The surface this nanobody covers is a patch of helices, loops and a stretch of strand, where charged side chains lie around a tryptophan and a few small or aliphatic residues. It belongs to a putative glutamate 5-kinase from an unclassified Paenibacillus, and the sequence may be just one domain of that protein. Every structure and outcome here is a computed prediction, untested by experiment.

Target sequence: MKKQWVSFHSQPQGSITVDEGAETALLTGGKSLLPAGIRGSEGDYHPGDVVEVRNLHQETIGRGVVNYAAWQVQAAAGLSSDEVRQRLDVSRIEVIHRDEWVPM

Starting nanobody: QVQLQESGGGLVQAGGSLRLSCAASGRTDSIYAIGWFRKAPGKEREFVAAIELSSGSEYYADSVKGRFAFSRDNAKNTVYLQMNSLKPEDTAVYYCVAYLKIDYKSRGYRGLDYWGQGTQVTVSS

Co-folded model of the target and the binder:
């Protein structure tokens, strides 16, 4: 299963910091990570890489497969879906899809 | 705090070439990617190409792959887009865009991008 594979077999290529709303959505809401909830990015990663997700206190809350390159995450941070579509060329609006996310 | 000046547009026959320039000024040390979008009458603005400055990774829309290519002059803070084998459907206003690092600690909670004023490219049959 992709969730177990992400957790046990992949080394993260970087990290993404999320706000409290995104943290709640990911941990309790079963939702995908959207650009609007992003507050930071570290590392040089590409679509398909595994990244750590951290809260505003820098505590790791899980790992996921990212659909954006690191520079695209920075460019998209805090933007609505419509703003991202107008300013970037991304194949998916979800930065990390809920099915490719594993809480820790 | 970043200003972009596009140049190099103009009128050219189909099959011809143009080189667009995007010159950045101001606080350019935080720019990490430069992109190009274009807007044709009656169409939505569309992505053309982008380059990530630290890695040199280049991204192109399928419609321009193999015909358009980036080059850079770091001494002048200028990125060039060489456009070859131009077609009438390439006719548009071309905008460069600079993507800037955000400082998450200092309330930089949104991606920052600066756009130029645009340069007209017209490709006649």
């Amino acid at each position: 299963m992709k969730k177990q594979w992400v957790s046990f077999h992949s080394q993260p290529q970087g990290s993404i910091t999320v706000d409290e709303g995104a943290e709640t959505a990911l941990l309790t809401g079963g939702k995908s990570l959207l650009p609007a909830g992003i507050r930071g990015s570290e590392g040089d990663y590409h679509p398909g890489d595994v990244v750590e997700v951290r809260n505003l206190h820098q505590e790791t809350i899980g790992r996921g497969v990212v659909n954006y390159a690191a520079w695209q995450v920075q460019a998209a941070a805090g933007l609505s879906s419509d703003e991202v579509r107008q300013r970037l060329d991304v194949s998916r609006i979800e930065v990390i899809h809920r099915d490719e996310w594993v809480p820790m | 705090q970043v200003q972009l000046q596009e140049s190099g547009g103009g009128l050219v026959q189909a099959g011809g070439s143009l080189r667009l320039s995007c010159a950045a000024s101001g606080r350019t040390d935080s720019i990490y990617a430069i992109g190009w979008f274009r807007k044709a009458p009656g169409k939505e603005r569309e992505f053309v190409a982008a380059i990530e400055l630290s890695s040199g990774s280049e991204y192109y829309a399928d419609s321009v792959k193999g015909r358009f290519a980036f080059s850079r002059d770091n001494a002048k803070n200028t990125v060039y887009l060489q456009m070859n084998s131009l077609k009438p459907e390439d006719t548009a206003v071309y905008y460069c865009v600079a993507y800037l690092k955000i400082d998450y600690k200092s309330r930089g909670y949104r991606g920052l991008d600066y756009w130029g004023q645009g340069t007209q490219v017209t490709v006649s049959s």

Residues are numbered sequentially along each chain, without an antibody numbering scheme. Mutations are always in the binder, and each design is made from and compared with the working design, the best so far.

What happens when CDR3 takes Y104F/Y109F/R110Y/G111Y together? Predicted affinity falls sharply, and the set is dropped. In the starting design, both tyrosines lie against the target's Arg39, binder Arg110 forms a salt bridge with target Glu83, and binder Gly111 makes a backbone hydrogen bond to target Ala77. The variant has no reliable pose. Losing the salt bridge or crowding the glycine's place could be responsible, but the four changes cannot be separated.

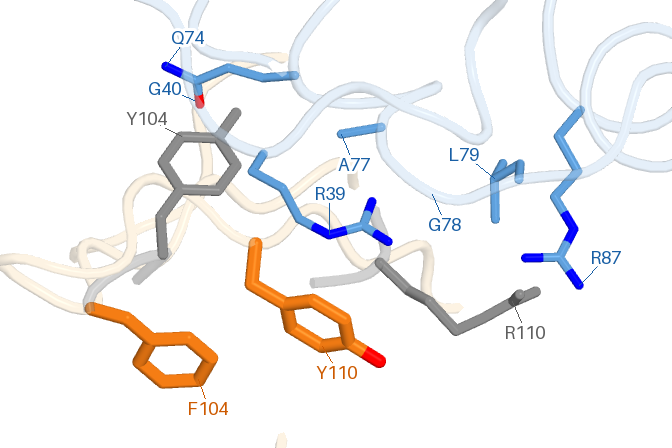
Y104F and R110Y, laid onto the earlier pose near target Arg39, Gly40 and Gly78, with old side chains in gray, new ones in orange and target residues in blue. The close-ups each come from a single predicted structure, whose polar contacts are dashed; the description keeps to bonds found in a majority of the models.

How does A33K/Y59S/Y104H/Y109F, spread over all three CDRs, fare? It is far less likely to bind, by the model, and is set aside. Binder Ala33 and Tyr59 both rest against the target's Trp71, while the two CDR3 tyrosines meet its Arg39. Adding a long, charged lysine beside Trp71 while removing a ring may spoil that fit, though no dependable complex is predicted and no one mutation can be blamed.

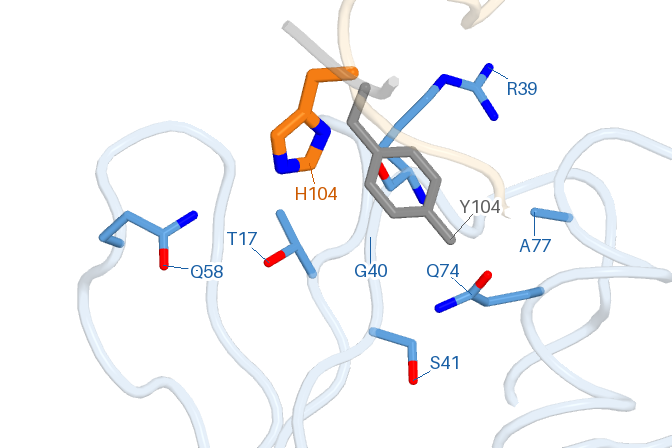
Y104H, laid onto the earlier pose near target Arg39 and Gly40.

What does Y32F do in CDR1? It is predicted to improve binding, and it enters the working design. The tyrosine hydrogen-bonds to the backbone of target Trp71 and Ala75. Phenylalanine gives up those bonds but keeps touching Trp71 and Gln74 and now packs against Ala75, suggesting that this helical surface suits a plain nonpolar ring. Binder Tyr109 also gains contacts along the target strand from Arg39 to Ser41, which may contribute.

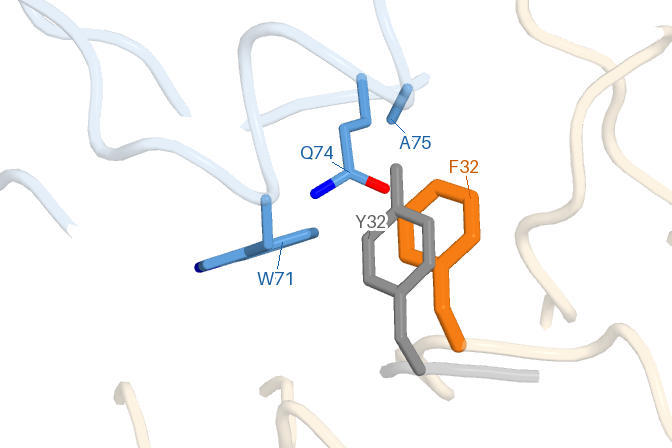
Y32F beside target Trp71, Gln74 and Ala75.

What is the effect of R110Q in CDR3? Predicted affinity decreases, so arginine stays. Glutamine still reaches the target's Gly78, but the hydrogen bond to that residue's backbone and the salt bridge with target Glu83 are gone. A shorter, neutral side chain probably cannot replace them in this pose.

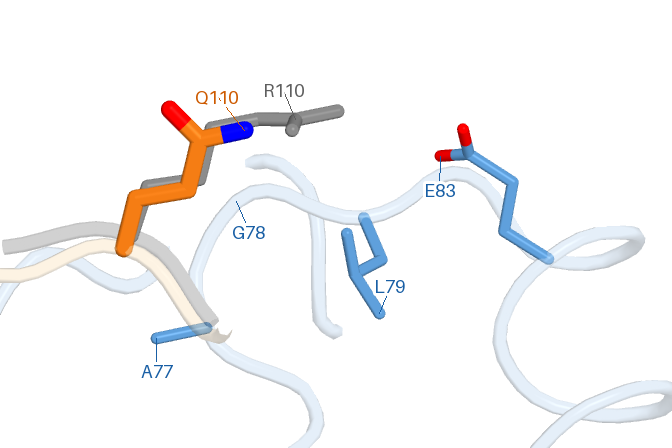
R110Q near target Gly78 and Glu83.

And Y99W, at the base of CDR3? This design has lower predicted affinity and is not kept. Tryptophan covers the same target residues as tyrosine, Trp71, Ala75 and Leu88, but loses the hydrogen bond to the backbone of target Arg87. The larger ring finds no new partner, so the tyrosine hydroxyl seems to be worth more than extra bulk.

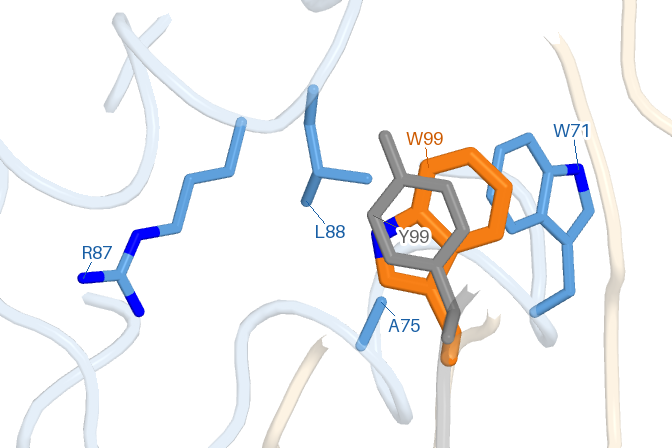
Y99W among target Trp71, Ala75, Arg87 and Leu88.

Where does Y109T in CDR3 leave things? Predicted affinity is essentially unchanged, and the working design keeps tyrosine. Threonine gives up the ring's packing with target Arg39, Gly40, Gln74 and Ala77, along with a hydrogen bond to target Ser41. It retains the backbone-to-backbone bond with Arg39 and adds another bond to that backbone, which may offset the loss.

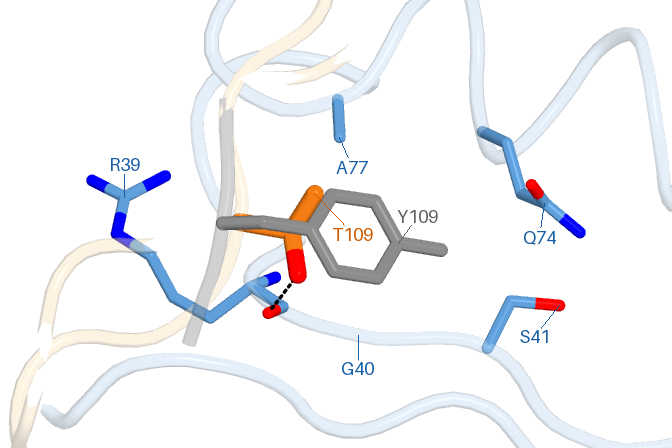
Y109T near target Arg39, Gly40 and Ser41.

What comes of reversing a CDR2 charge with E52R? The mutation is predicted to impair binding severely and is discarded. Binder Glu52 lies against the target's Trp71, and with target Asp44 nearby, arginine might seem a natural partner. Yet the variant finds no trustworthy pose. The longer, positive side chain may not fit beside the tryptophan.

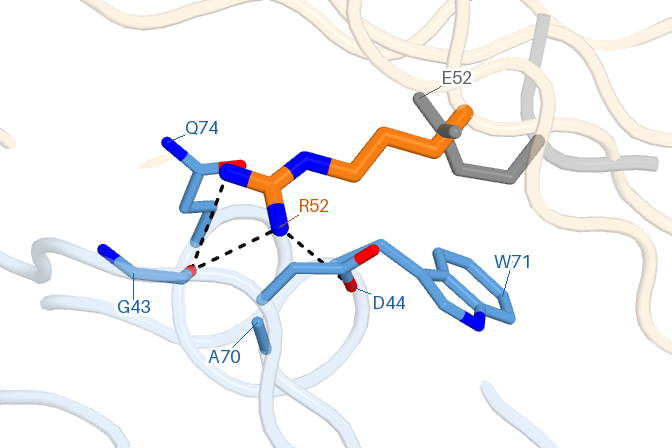
E52R near target Asp44 and Trp71.

What about an acid in CDR3, with Y109D? Predicted affinity falls, and tyrosine remains. Aspartate forms no salt bridge with the target's Arg39, only grazing it and Ala77, and the hydrogen bonds to the strand disappear. Binder Tyr104 comes against target Arg39 and Gly40, while binder Arg110 approaches the like-charged target Arg87. Unlike threonine, aspartate seems to offer nothing in return for the lost ring.

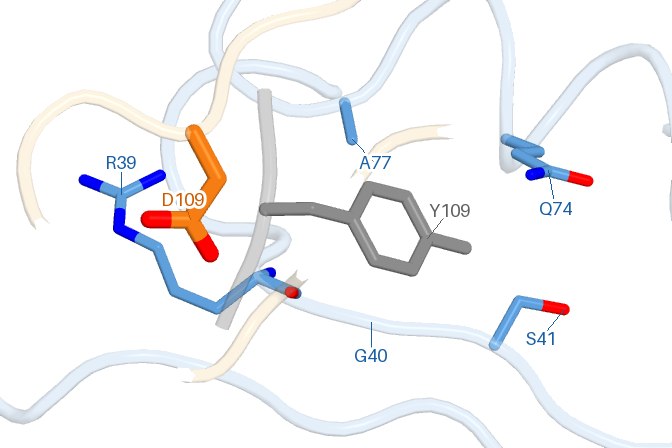
Y109D near target Arg39 and Ala77.

How do CDR2 and CDR3 respond to E52D/S55F/G108D/G111S? Predicted affinity rises, and all four mutations are carried forward. In CDR2, Asp52 stays against target Trp71, although close to the like charge of target Asp44. Phe55 lies over target Gly43 and Asp44, where serine had no lasting contact. Nearby, binder Ser57 and Tyr59 gain hydrogen bonds to target Asp44 and His46, respectively.

In CDR3, Ser111 trades glycine's backbone bond with target Ala77 for bonds to target Arg87 and the Ala75 backbone. Asp108 makes no steady contact, and binder Tyr109 loses its hydrogen bonds to the strand. The new contacts plausibly outweigh the losses, but the gain belongs to the set as a whole.

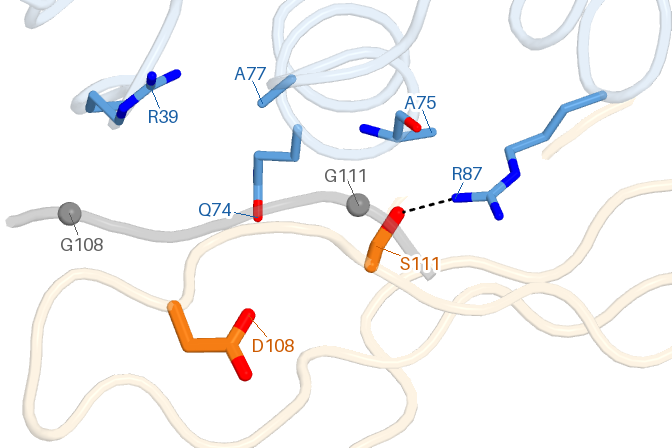
G111S and G108D near target Arg39, Ala75, Ala77 and Arg87.

What follows from D52P in CDR2? The design is much less likely to bind, by the model, so aspartate is retained. Proline still touches target Trp71 and removes the like-charge pairing with target Asp44. However, binder Ser57 and Tyr59 lose their hydrogen bonds to Asp44 and His46, and framework Phe37 shifts from target Leu88 to Arg87. Proline's constrained backbone may distort CDR2, costing more than the charge relief gains.

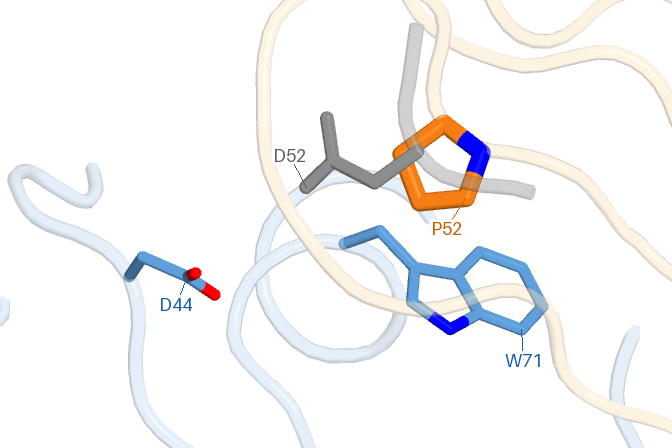
D52P near target Asp44 and Trp71.

What does A50Y bring to CDR2? Predicted affinity drops steeply, and alanine stays. Its methyl group sits directly against the target's Trp71, and with tyrosine there the complex cannot be placed with confidence. The likeliest explanation is that a small residue leaves room for the tryptophan, whereas a ring competes for that space.

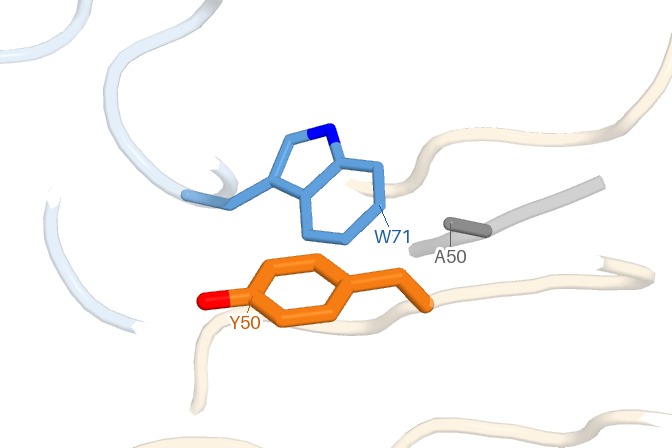
A50Y beside target Trp71.

How does the combination F32Y/D52R/Y99F/L112S turn out? It is predicted to impair binding greatly, and none of it is adopted. It undoes the earlier CDR1 change, puts arginine beside target Trp71, removes the hydroxyl with which binder Tyr99 can bond to target Arg87, and replaces a leucine that only brushes Arg87. No reliable pose results. Arginine at 52 fared as badly alone, making it a suspect, but the others may contribute.

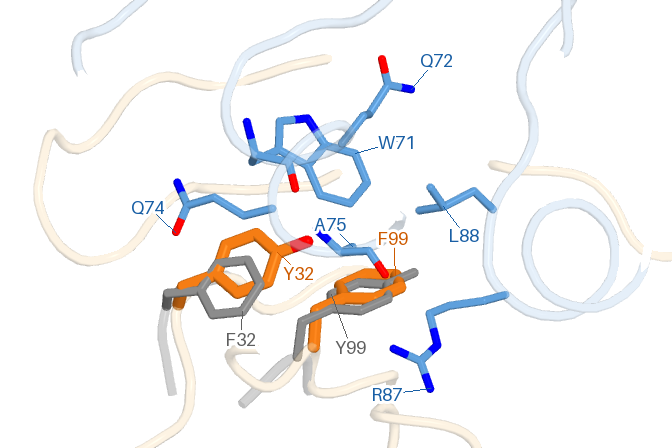
F32Y and Y99F, laid onto the earlier pose near target Trp71, Ala75, Arg87 and Leu88.

What changes with F55G in CDR2? Predicted affinity is lower, so phenylalanine is kept. Glycine loses the ring's contact with target Gly43 and Asp44. Binder Ser57 also loses its bond to Asp44, and binder Tyr59 its packing with target His46. This single change suggests that the ring both covers the target loop and steadies its neighbors.

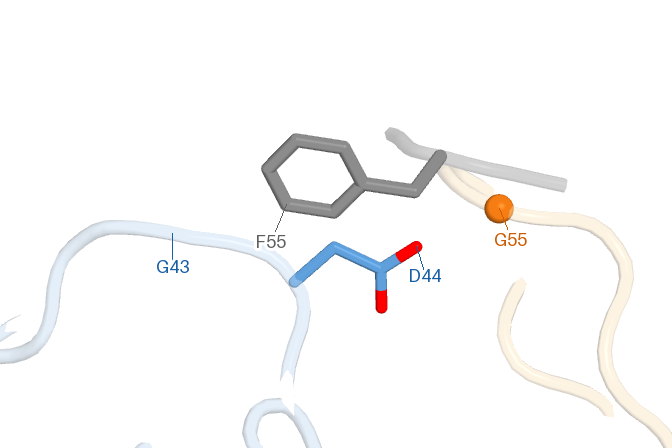
F55G near target Gly43 and Asp44.

What about exchanging one basic CDR3 residue for another, with K101R? Predicted affinity increases, and arginine joins the working design. Both side chains only skim the target's Gln74, so the contacts do not explain the gain.

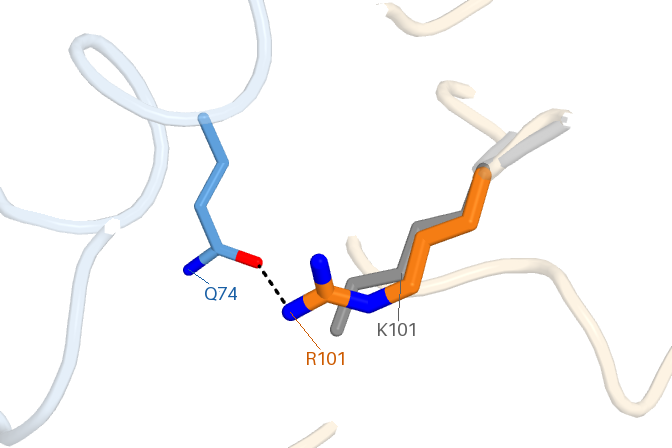
K101R near target Gln74.

How does R110I affect CDR3? The design is less likely to bind, by the model, and arginine stays. By now, binder Arg110 has no salt bridge and only grazes target Ala77, while isoleucine makes no lasting contact. Binder Ser111 gains packing with target Ala75, but framework Phe47 loses a backbone hydrogen bond to target Asp89. Arginine's value here may therefore be indirect.

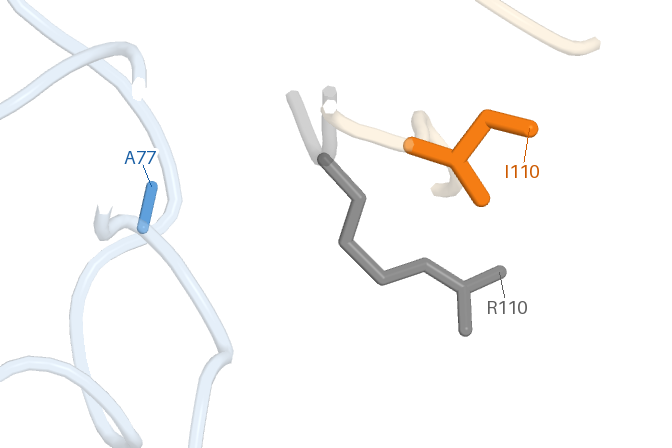
R110I near target Ala77.

What is the result of F55D in CDR2? Predicted affinity is far lower, and the mutation is dropped. A negative charge close to the target's Asp44 replaces the ring, and the pose shifts. Binder Ser57 loses its bond to Asp44, and framework Phe47 loses contacts with target Trp71 and Asp89, although binder Phe37 and Tyr104 gain some elsewhere. Charge repulsion on top of lost packing would explain a larger loss than with glycine.

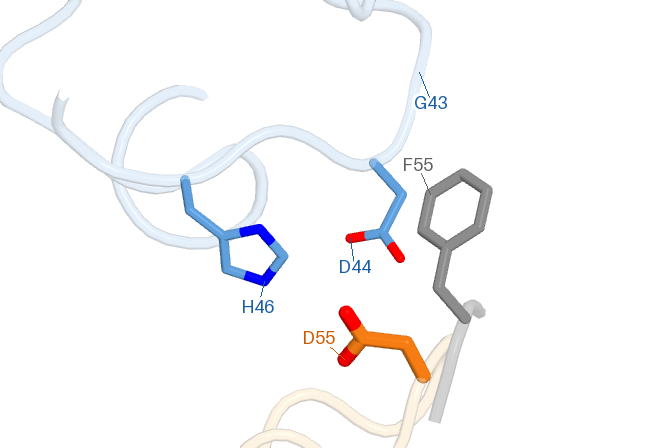
F55D near target Gly43, Asp44 and His46.

What do Y59F/R101Y/R110L/S111R do together across CDR2 and CDR3? Predicted affinity decreases sharply, leaving the working design as it is. Phe59 keeps the packing with target His46, Ala69 and Trp71 but cannot hydrogen-bond to His46. Tyr101 hardly reaches target Gln74, and Leu110 has no steady partner. Arg111 gains contact with target Ala77 but loses serine's bond to the Ala75 backbone and its side-chain bond to target Arg87. The lost bonds may matter, though no one mutation is isolated.

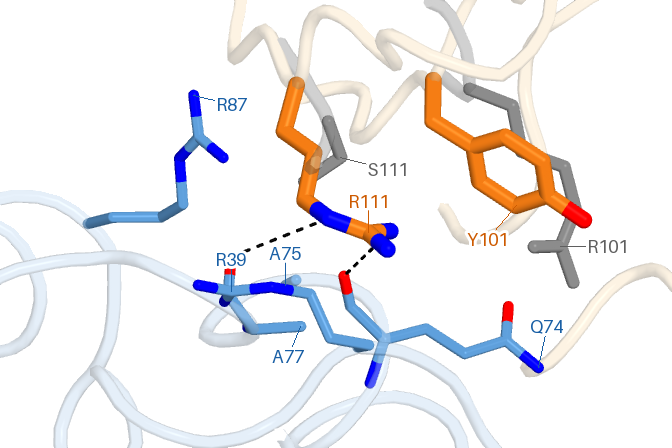
S111R and R101Y near target Gln74, Ala75, Ala77 and Arg87.

And Y109L in CDR3? It is predicted to impair binding and is not kept. Leucine touches target Gly40 as well as Arg39, where tyrosine now meets only Arg39, so local packing does not explain the loss. Further away, binder Phe47 loses its backbone bond to target Asp89 and binder Tyr59 its packing with target His46, which may reflect a subtle change in seating.

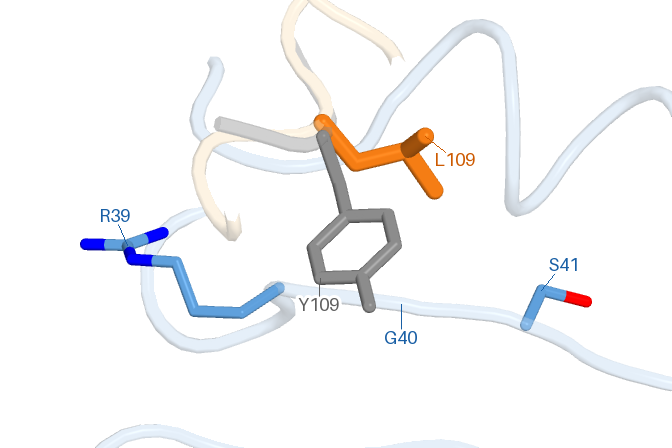
Y109L near target Arg39, Gly40 and Ser41.

Which design is best overall? It is the one carrying Y32F/E52D/S55F/K101R/G108D/G111S, with a confidently modelled interface and a predicted affinity far higher than at the start.

Final nanobody: QVQLQESGGGLVQAGGSLRLSCAASGRTDSIFAIGWFRKAPGKEREFVAAIDLSFGSEYYADSVKGRFAFSRDNAKNTVYLQMNSLKPEDTAVYYCVAYLRIDYKSRDYRSLDYWGQGTQVTVSS

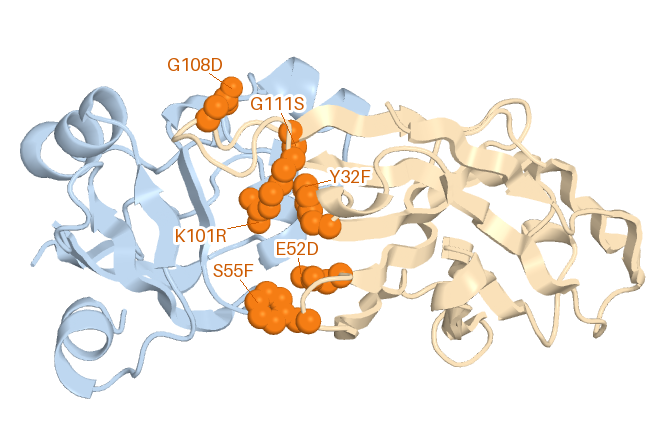
The whole final complex, with the target in pale blue, the binder in pale orange and the side chains that differ from the start as orange spheres.

What does this target want from a binder? The predictions favor a close fit around its Trp71, with small binder residues at 33 and 50, aspartate at 52, and tyrosines at 59 and 99 that both pack and hydrogen-bond, to target His46 and Arg87 respectively. They favor phenylalanine at 32 against the target helix and at 55 over target Gly43 and Asp44. Binder Ser111 and Asp113 hold target Arg87 through hydrogen bonds and a salt bridge, while framework Phe37, Arg45 and Phe47 cover the target from Arg85 to Asp89, though several of these positions are never varied alone. Arginine is preferred at 101 and 110 despite little direct contact, and position 109 takes tyrosine or, in the one setting tried, threonine.

The predictions argue against a bulky ring at 50, arginine or proline at 52, glycine or especially aspartate at 55, tryptophan at 99, aspartate or leucine at 109, and glutamine or isoleucine at 110.